# Varying a nanobody against the ribonuclease P protein of Azoarcus

The target was the protein component of ribonuclease P from Azoarcus sp., part of the enzyme that trims the 5′ ends of precursor tRNAs.

Target sequence: MTDPAGADERFLGAHRLHKTDEFSSVFAFRRALRGRYFMLHYRPNALTTARLGVVVAKKLAKRANVRNLVKRIARERFRRQRTVLPAHDLIVRLHAPVTEASRAALNQDLLQLFGRLPQT

Starting nanobody (VHH) sequence: QVQLVETGGGLVQPGGSLRLSCTASGYTISEYSSSWVRQAPGKGLEWLSGISGGSGNTYYVDSVKGRFTISRDNAKNTLYLQMNSLQPDDTAVYFCARMTVDADTIDFDYWGQGTQVTVSS

In silico complex, binder last:
């Protein structure tokens, strides 16, 4: 018996925003949920799955290892929840400094934001 | 090395106009998508407008459509934001930023220092 448990939680190319035009389209739609550390921008798509883009501006996180950690946390949380999310194009954008935030606090912020997405 | 420099900010009366410029060095501006983003005092970053690399497709949030126009001059390697019908709520520091795509995400990897726009009577 093959256990593909990782397949449902993989962050595949079809689950990503690939082009800057897709990011601009979501931003221009102007729907967003505000968390303590993240903004979750969203736009319904005509696909069968949610897709993720991540924005971590150098202005808010100057060290590359910090930016990479934040991106990894966002991708991991999305991957774990993707199959139950509504079909939206999503942008997770850092809007507050994370110098004092634990990994658990960042994960919890994203978990709550994803749970607040309007159903389609 | 990549650098973005904004100019053209200043004090203007309500209803007035300003044109912001963002001159790129270290890369060709038409090869990347670019955005204008602002930050009002005590507020977070607000994305306003974008222009795609190559094709030049433009995008605007509803609050600035019809008032603001993004454009670029490839010969001068410069991005512009023409702002008309300015109101006090448009008071902010305005940044230009370059957008990039990597295998996993899209990123705003370079930002200018910002230019102050103040709309006051």
């Amino acid at each position: 018996m093959t256990d593909p448990a990782g397949a449902d939680e993989r962050f595949l190319g079809a689950h990503r925003l690939h082009k800057t035009d897709e990011f601009s389209s979501v931003f221009a739609f102007r729907r967003a949920l505000r968390g303590r550390y993240f903004m979750l921008h969203y736009r319904p798509n005509a696909l069968t799955t949610a897709r993720l883009g991540v924005v971590v501006a150098k202005k808010l996180a100057k060290r590359a290892n910090v930016r990479n950690l934040v991106k990894r946390i966002a991708r991991e949380r999305f991957r774990r929840q993707r199959t139950v999310l509504p079909a939206h194009d999503l942008i997770v954008r850092l809007h507050a400094p994370v110098t004092e935030a634990s990994r658990a606090a960042l994960n919890q912020d994203l978990l709550q934001l994803f749970g607040r997405l309007p159903q389609t | 090395q990549v650098q973005l420099v904004e100019t053209g900010g200043g004090l203007v009366q309500p209803g007035g106009s300003l044109r912001l410029s963002c001159t790129a060095s270290g890369y060709t501006i038409s090869e990347y998508s670019s955005s204008w983003v602002r930050q009002a005092p005590g507020k977070g970053l607000e994305w306003l407008s974008g222009i795609s690399g190559g094709s030049g497709n433009t995008y605007y949030v509803d609050s600035v459509k019809g008032r603001f126009t993004i454009s670029r001059d490839n010969a001068k390697n410069t991005l512009y934001l023409q702002m008309n019908s300015l109101q006090p709520d448009d008071t902010a520091v305005y940044f230009c930023a370059r957008m990039t795509v990597d295998a996993d995400t899209i990123d705003f990897d370079y930002w200018g220092q910002g230019t102050q726009v103040t709309v006051s009577s």

The site on the target combined a helix bearing T20, D21, F23 and F27, a strand running through V54 to A57, the loop following it, and the basic helical residues R67, K71 and R75. Numbering is sequential along each chain and follows no antibody scheme.

All structures and binding effects here were computed, and none was measured in an experiment. Each mutant was built on and compared with the baseline, the best design up to that point, and its substitutions were carried forward only where stated.

## CDR3 and CDR1 against the helices and strand

The first mutant carried T105->I in CDR3, where threonine lay against target V54 and hydrogen-bonded to target R75. Its affinity was estimated to be lower than the baseline's. Isoleucine rested on target K71 and R75 without that bond, and binder D104 stopped packing against R75. The position may prefer a small, polar side chain.

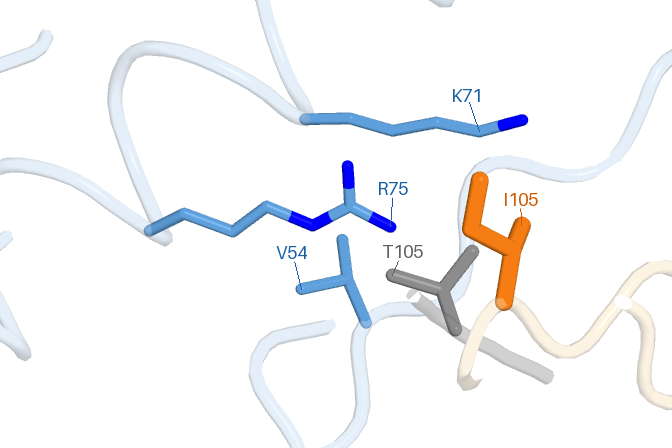
T105->I beside target V54, K71 and R75, with the old side chain gray, the new one orange and target residues blue. Throughout, dashed lines are the polar contacts of just the one model drawn; a bond that most other predictions lack is treated as absent in the text.

S33->D + D107->Q changed a CDR1 serine hydrogen-bonded to target T20 and a CDR3 aspartate salt-bridged to target K71. This mutant was predicted to perform far worse than the baseline. It could not be placed reliably on the target. An aspartate near target D21 might be repelled, but neither substitution was tested alone.

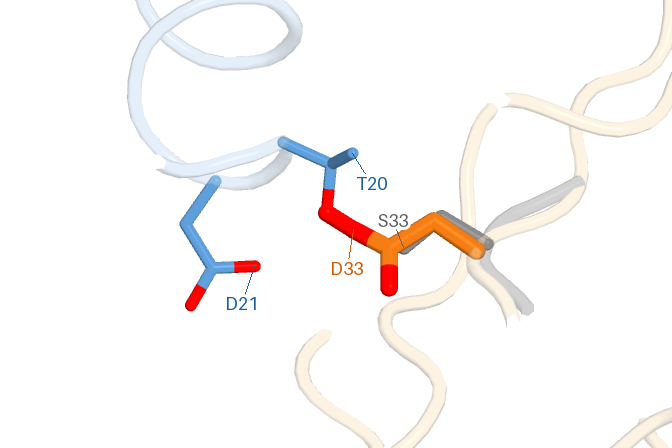
S33->D beside target T20 and D21.

I106->V shortened a CDR3 side chain that touched target T20 and F23. It boosted predicted binding and joined the baseline. Valine kept the F23 contact and made a backbone hydrogen bond with target V54, while binder V101 also reached F23. Losing one carbon may have let the loop settle closer to the strand.

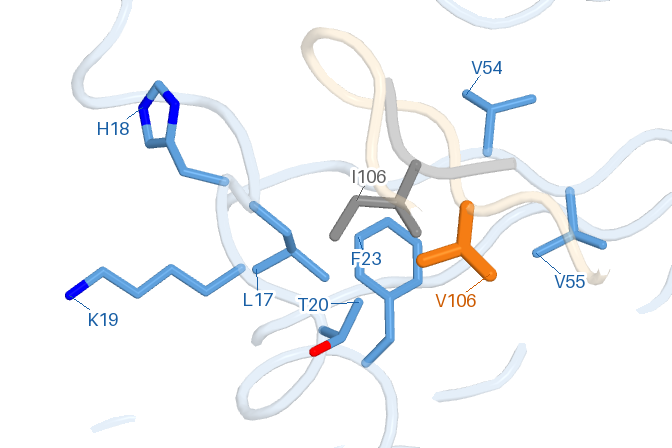
I106->V among target residues including T20, F23, V54 and V55.

D104->G + D107->M replaced two CDR3 aspartates. In this baseline, D104 contacted target F11 and R16, salt-bridged to R75 and bonded to the V54 backbone, whereas D107 only grazed target K58. Modelled recognition of the target was better, and both substitutions were kept.

Glycine retained only the backbone bond, and methionine lay along target V56, K58 and R67. Binder framework residues L45 and F95 gained contact with target K59, and L45 with L60, although binder V101 lost target K19 and F23. Methionine can pack against the aliphatic stems of basic residues, and glycine may have relaxed the loop, but their contributions could not be separated.

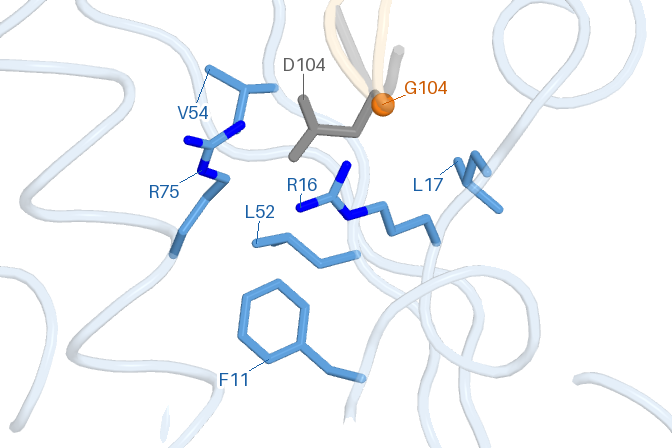
D104->G among target residues including F11, R16, V54 and R75.

## Around target T20 and D21

V101->T put a hydroxyl on a CDR3 side chain that sat against target H18 and T20. The result was a predicted loss of affinity. Threonine touched only T20, suggesting that a nonpolar group suited this spot better than a polar one of similar shape.

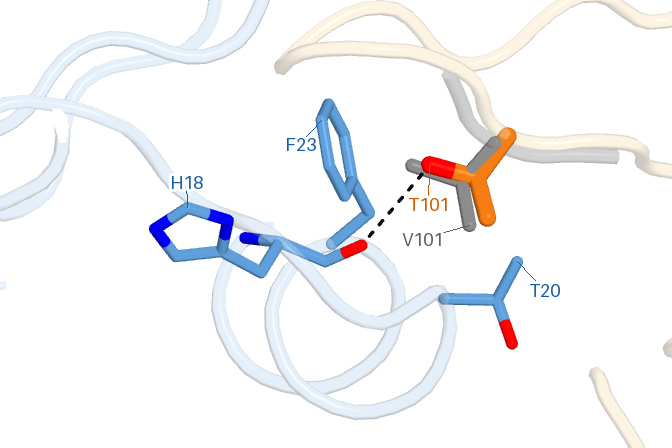
V101->T beside target H18, T20 and F23.

In Y59->V + D109->L, the original CDR2 tyrosine hydrogen-bonded to target D21 and covered S24 and S25, while D109 in CDR3 leaned on target K58. Binding was computed to be greatly weakened, and no dependable complex emerged. Valine has neither tyrosine's reach nor its hydroxyl, though D109->L could also have contributed.

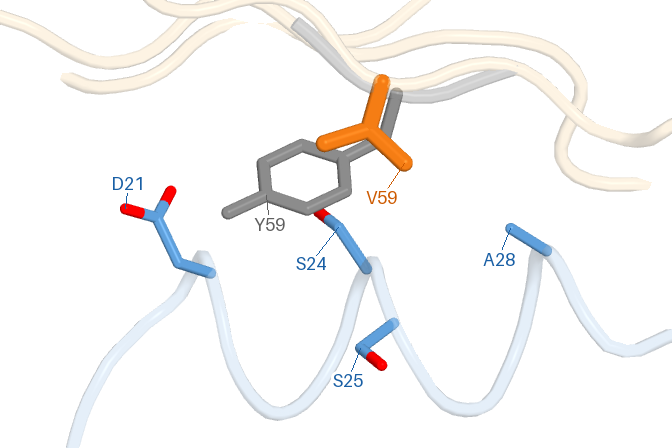
Y59->V beside target D21, S24, S25 and A28.

M99->L + A103->G altered a CDR3 methionine resting on target T20 and an alanine that brushed target R16 and R75. Affinity was estimated to be far below the baseline's. The binding geometry was uncertain, so contacts offered no explanation. Branched leucine may have fitted poorly, or a second consecutive glycine may have loosened the loop.

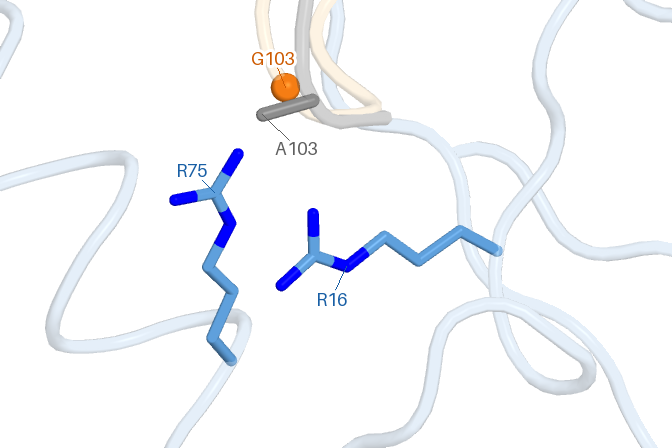
A103->G beside target R16 and R75.

S33->A removed the CDR1 hydroxyl that bonded to target T20. The mutant was predicted to perform on par with the baseline, which stayed unchanged. Alanine still packed against T20, so the hydrogen bond appeared dispensable.

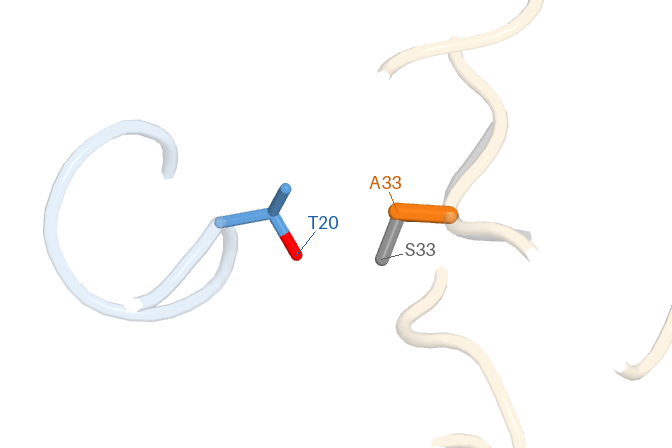
S33->A beside target T20.

## The CDR loops across the helical surfaces

T100->S + T105->V changed two CDR3 threonines. The first skimmed target T20, and the second, in this baseline, packed against target V54 and K71. Predicted recognition was poorer. Serine made no consistent contact, while valine kept both neighbors. A preference for polarity at 105 would fit the isoleucine result, but the contacts changed too little to settle the cause.

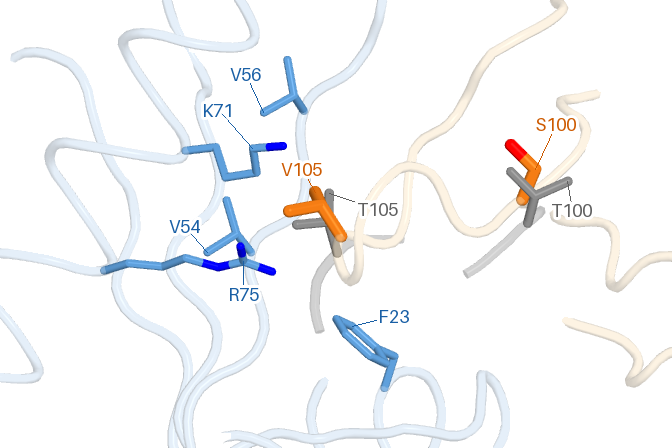
T100->S + T105->V with target F23, V54, V56, K71 and R75.

S52->Y + T105->H put rings in place of a CDR2 serine at the fringe of target D21 and the threonine against target V54 and K71. The pair sharply reduced predicted binding and left the nanobody without a well-defined placement. Either larger side chain could have crowded the interface.

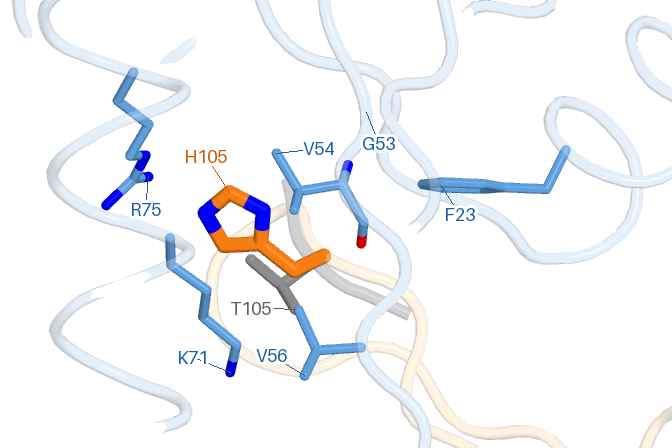
T105->H among target residues including V54, K71 and R75.

S33->A + V101->P revisited the serine bonded to target T20 and the valine touching target H18 and T20. This mutant showed a predicted gain in affinity and became the baseline. Both new residues packed against T20. Because S33->A alone had been about neutral, proline probably supplied the gain, perhaps by stiffening CDR3 while keeping the position nonpolar. Neither residue gained a contact that would explain it.

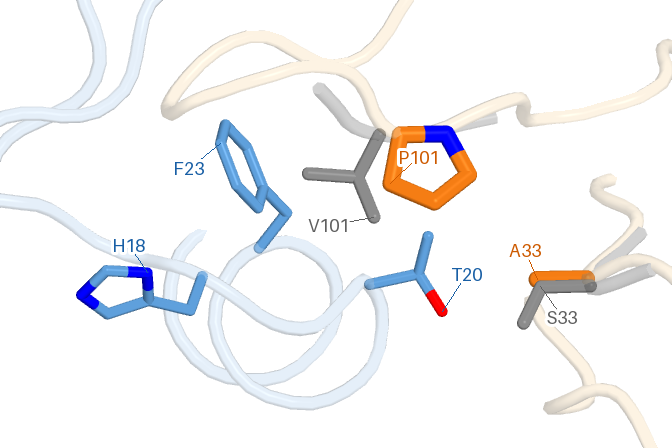
S33->A + V101->P with target H18, T20 and F23.

N57->L + Y59->F took the polar groups from two CDR2 residues that both hydrogen-bonded to target D21. Computed binding was much weaker than the baseline's, with no trustworthy bound arrangement. The D21 carboxylate probably needed at least one of these donors, and neither new side chain could serve as one.

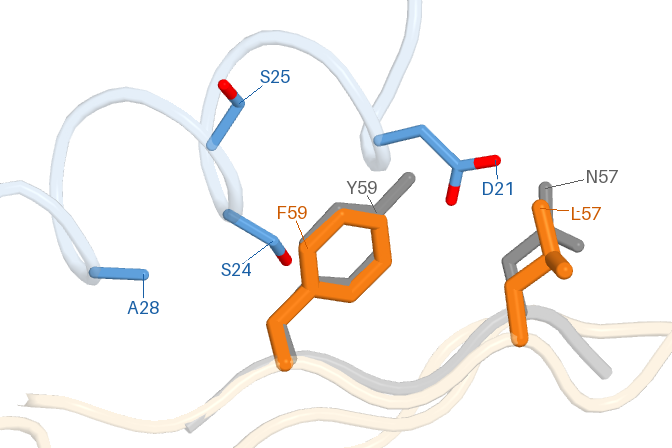
N57->L + Y59->F with target D21, S24, S25 and A28.

## The strand edge and its neighboring helices

V106->I + M107->D restored two starting residues. V106 touched target T20 and F23 and made backbone bonds with V54 and V56, while M107 lay against target V56 and K58. Estimated affinity fell far below the baseline's.

Isoleucine kept its packing, but aspartate made only glancing contact with target V56 and K71. Binder positions 106 and 108 lost their backbone bonds to target V56, binder T105 its bond to target R75, and binder F95 its contact with target K59. Together, the substitutions seemed to pry CDR3 partly off the strand.

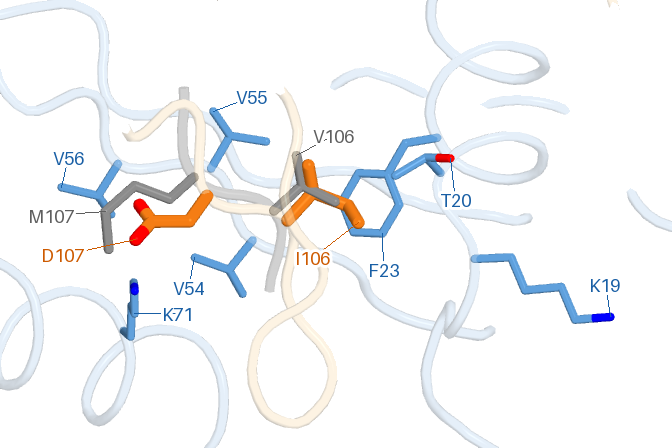
V106->I + M107->D among target residues including T20, F23, V54, V56 and K71.

T105->P + M107->D replaced the same methionine and its neighboring threonine, which now touched target V54 and K71 and bonded to R75. The mutant was expected to perform far worse, and its position on the target was unresolved. Proline may have distorted the backbone beside the strand, and aspartate could hardly reproduce methionine's nonpolar packing.

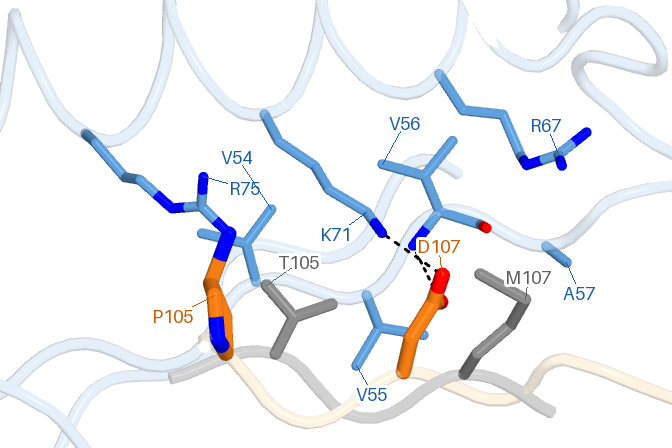
T105->P + M107->D among target residues including V54, V56, R67, K71 and R75.

F108->A removed the ring of a CDR3 residue that nestled against target F27, V55 and A57 and made backbone bonds with V56 and K58. This substitution alone greatly reduced predicted binding. No reliable complex was obtained, suggesting that the ring served as a hydrophobic anchor between helix and strand.

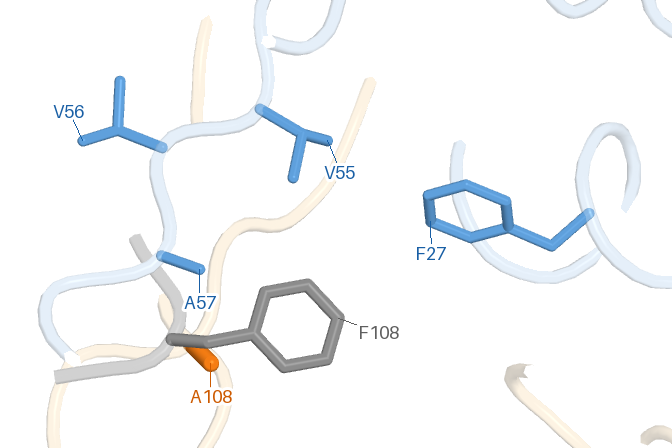
F108->A, overlaid on the baseline's pose, with target F27, V55, V56 and A57.

Y59->V + V106->H changed the tyrosine over target D21, S24 and S25 and the valine against target T20 and F23. Modelled recognition was far poorer, with no settled binding mode. Losing the tyrosine may have sufficed, but histidine was also bulky and polar for a position where valine had outranked isoleucine.

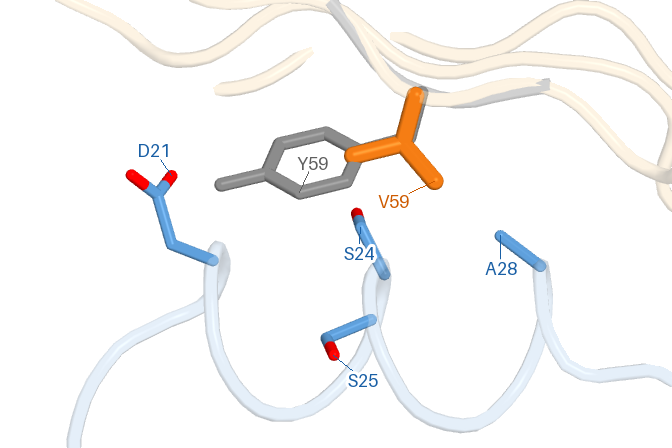
Y59->V, overlaid on the baseline's pose, with target D21, S24, S25 and A28.

G104->P replaced the CDR3 glycine whose backbone bonded to that of target V54. A large loss of affinity was predicted, and the complex could not be modelled with confidence. Proline lacks an amide hydrogen and restricts backbone angles, so it probably disrupted a pairing that both aspartate and glycine had allowed.

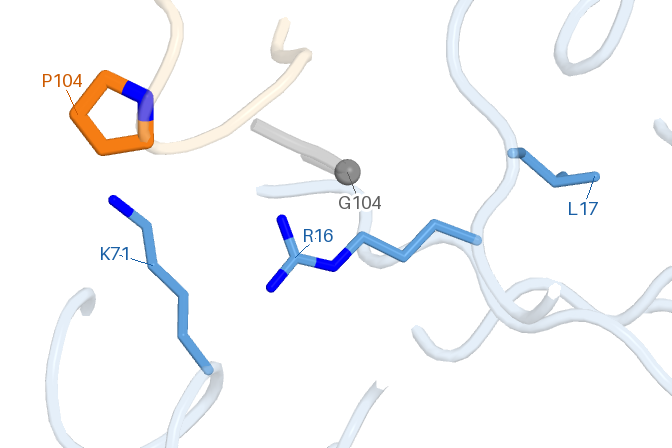
G104->P, overlaid on the baseline's pose, with target R16, L17 and K71.

N57->F + M99->N exchanged the asparagine bonded to target D21 and the methionine against target T20. Binding was computed to be severely weakened, and no clear placement emerged. The loss of either a hydrogen bond or nonpolar packing could have been responsible.

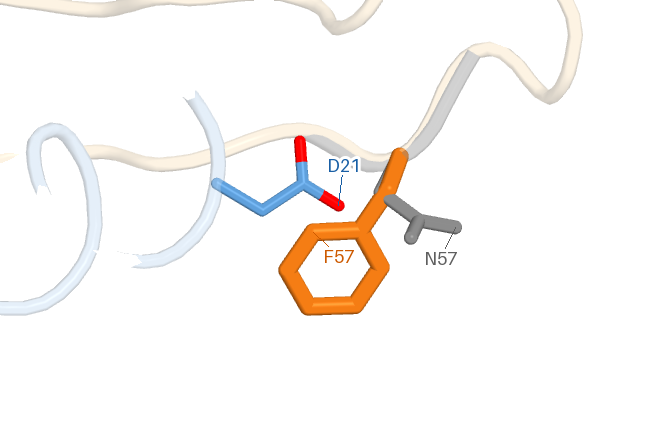
N57->F, overlaid on the baseline's pose, with target D21.

## The interface as a whole

The best design carried S33->A + V101->P + D104->G + I106->V + D107->M. It was predicted to bind far better than the starting nanobody, through a confidently modelled interface.

Final sequence: QVQLVETGGGLVQPGGSLRLSCTASGYTISEYASSWVRQAPGKGLEWLSGISGGSGNTYYVDSVKGRFTISRDNAKNTLYLQMNSLQPDDTAVYFCARMTPDAGTVMFDYWGQGTQVTVSS

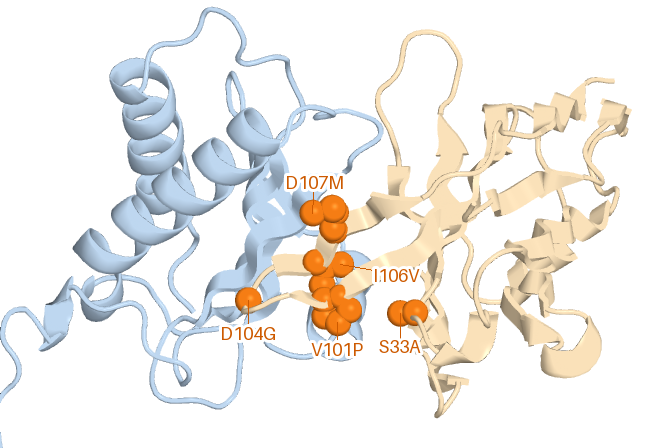
The final complex, with the target pale blue, the binder pale orange and side chains that differ from the start as orange spheres.

The predictions favored a CDR3 whose backbone paired with target V54, V56 and K58 through binder positions 104, 106 and 108. That stretch did best with glycine at 104, small polar threonine at 105, compact valine at 106, methionine at 107 and phenylalanine at 108, although the residues at 104 and 107 were introduced together.

Around target T20, they favored a small residue at binder position 33, methionine at 99 and proline at 101. Target D21 appeared to want hydrogen-bond donors at binder positions 57 and 59, though these, like 99, were varied only in double mutants. The binder framework added untested contacts, including W47 against the target helix, E46 and S63 with target R30, and L45, F95 and W111 against target K59.

The predictions argued against proline at binder position 104, isoleucine at 105, threonine at 101 and loss of the ring at 108. Less directly, they disfavored aspartate at 33 or 107 and leaving target D21 without polar partners.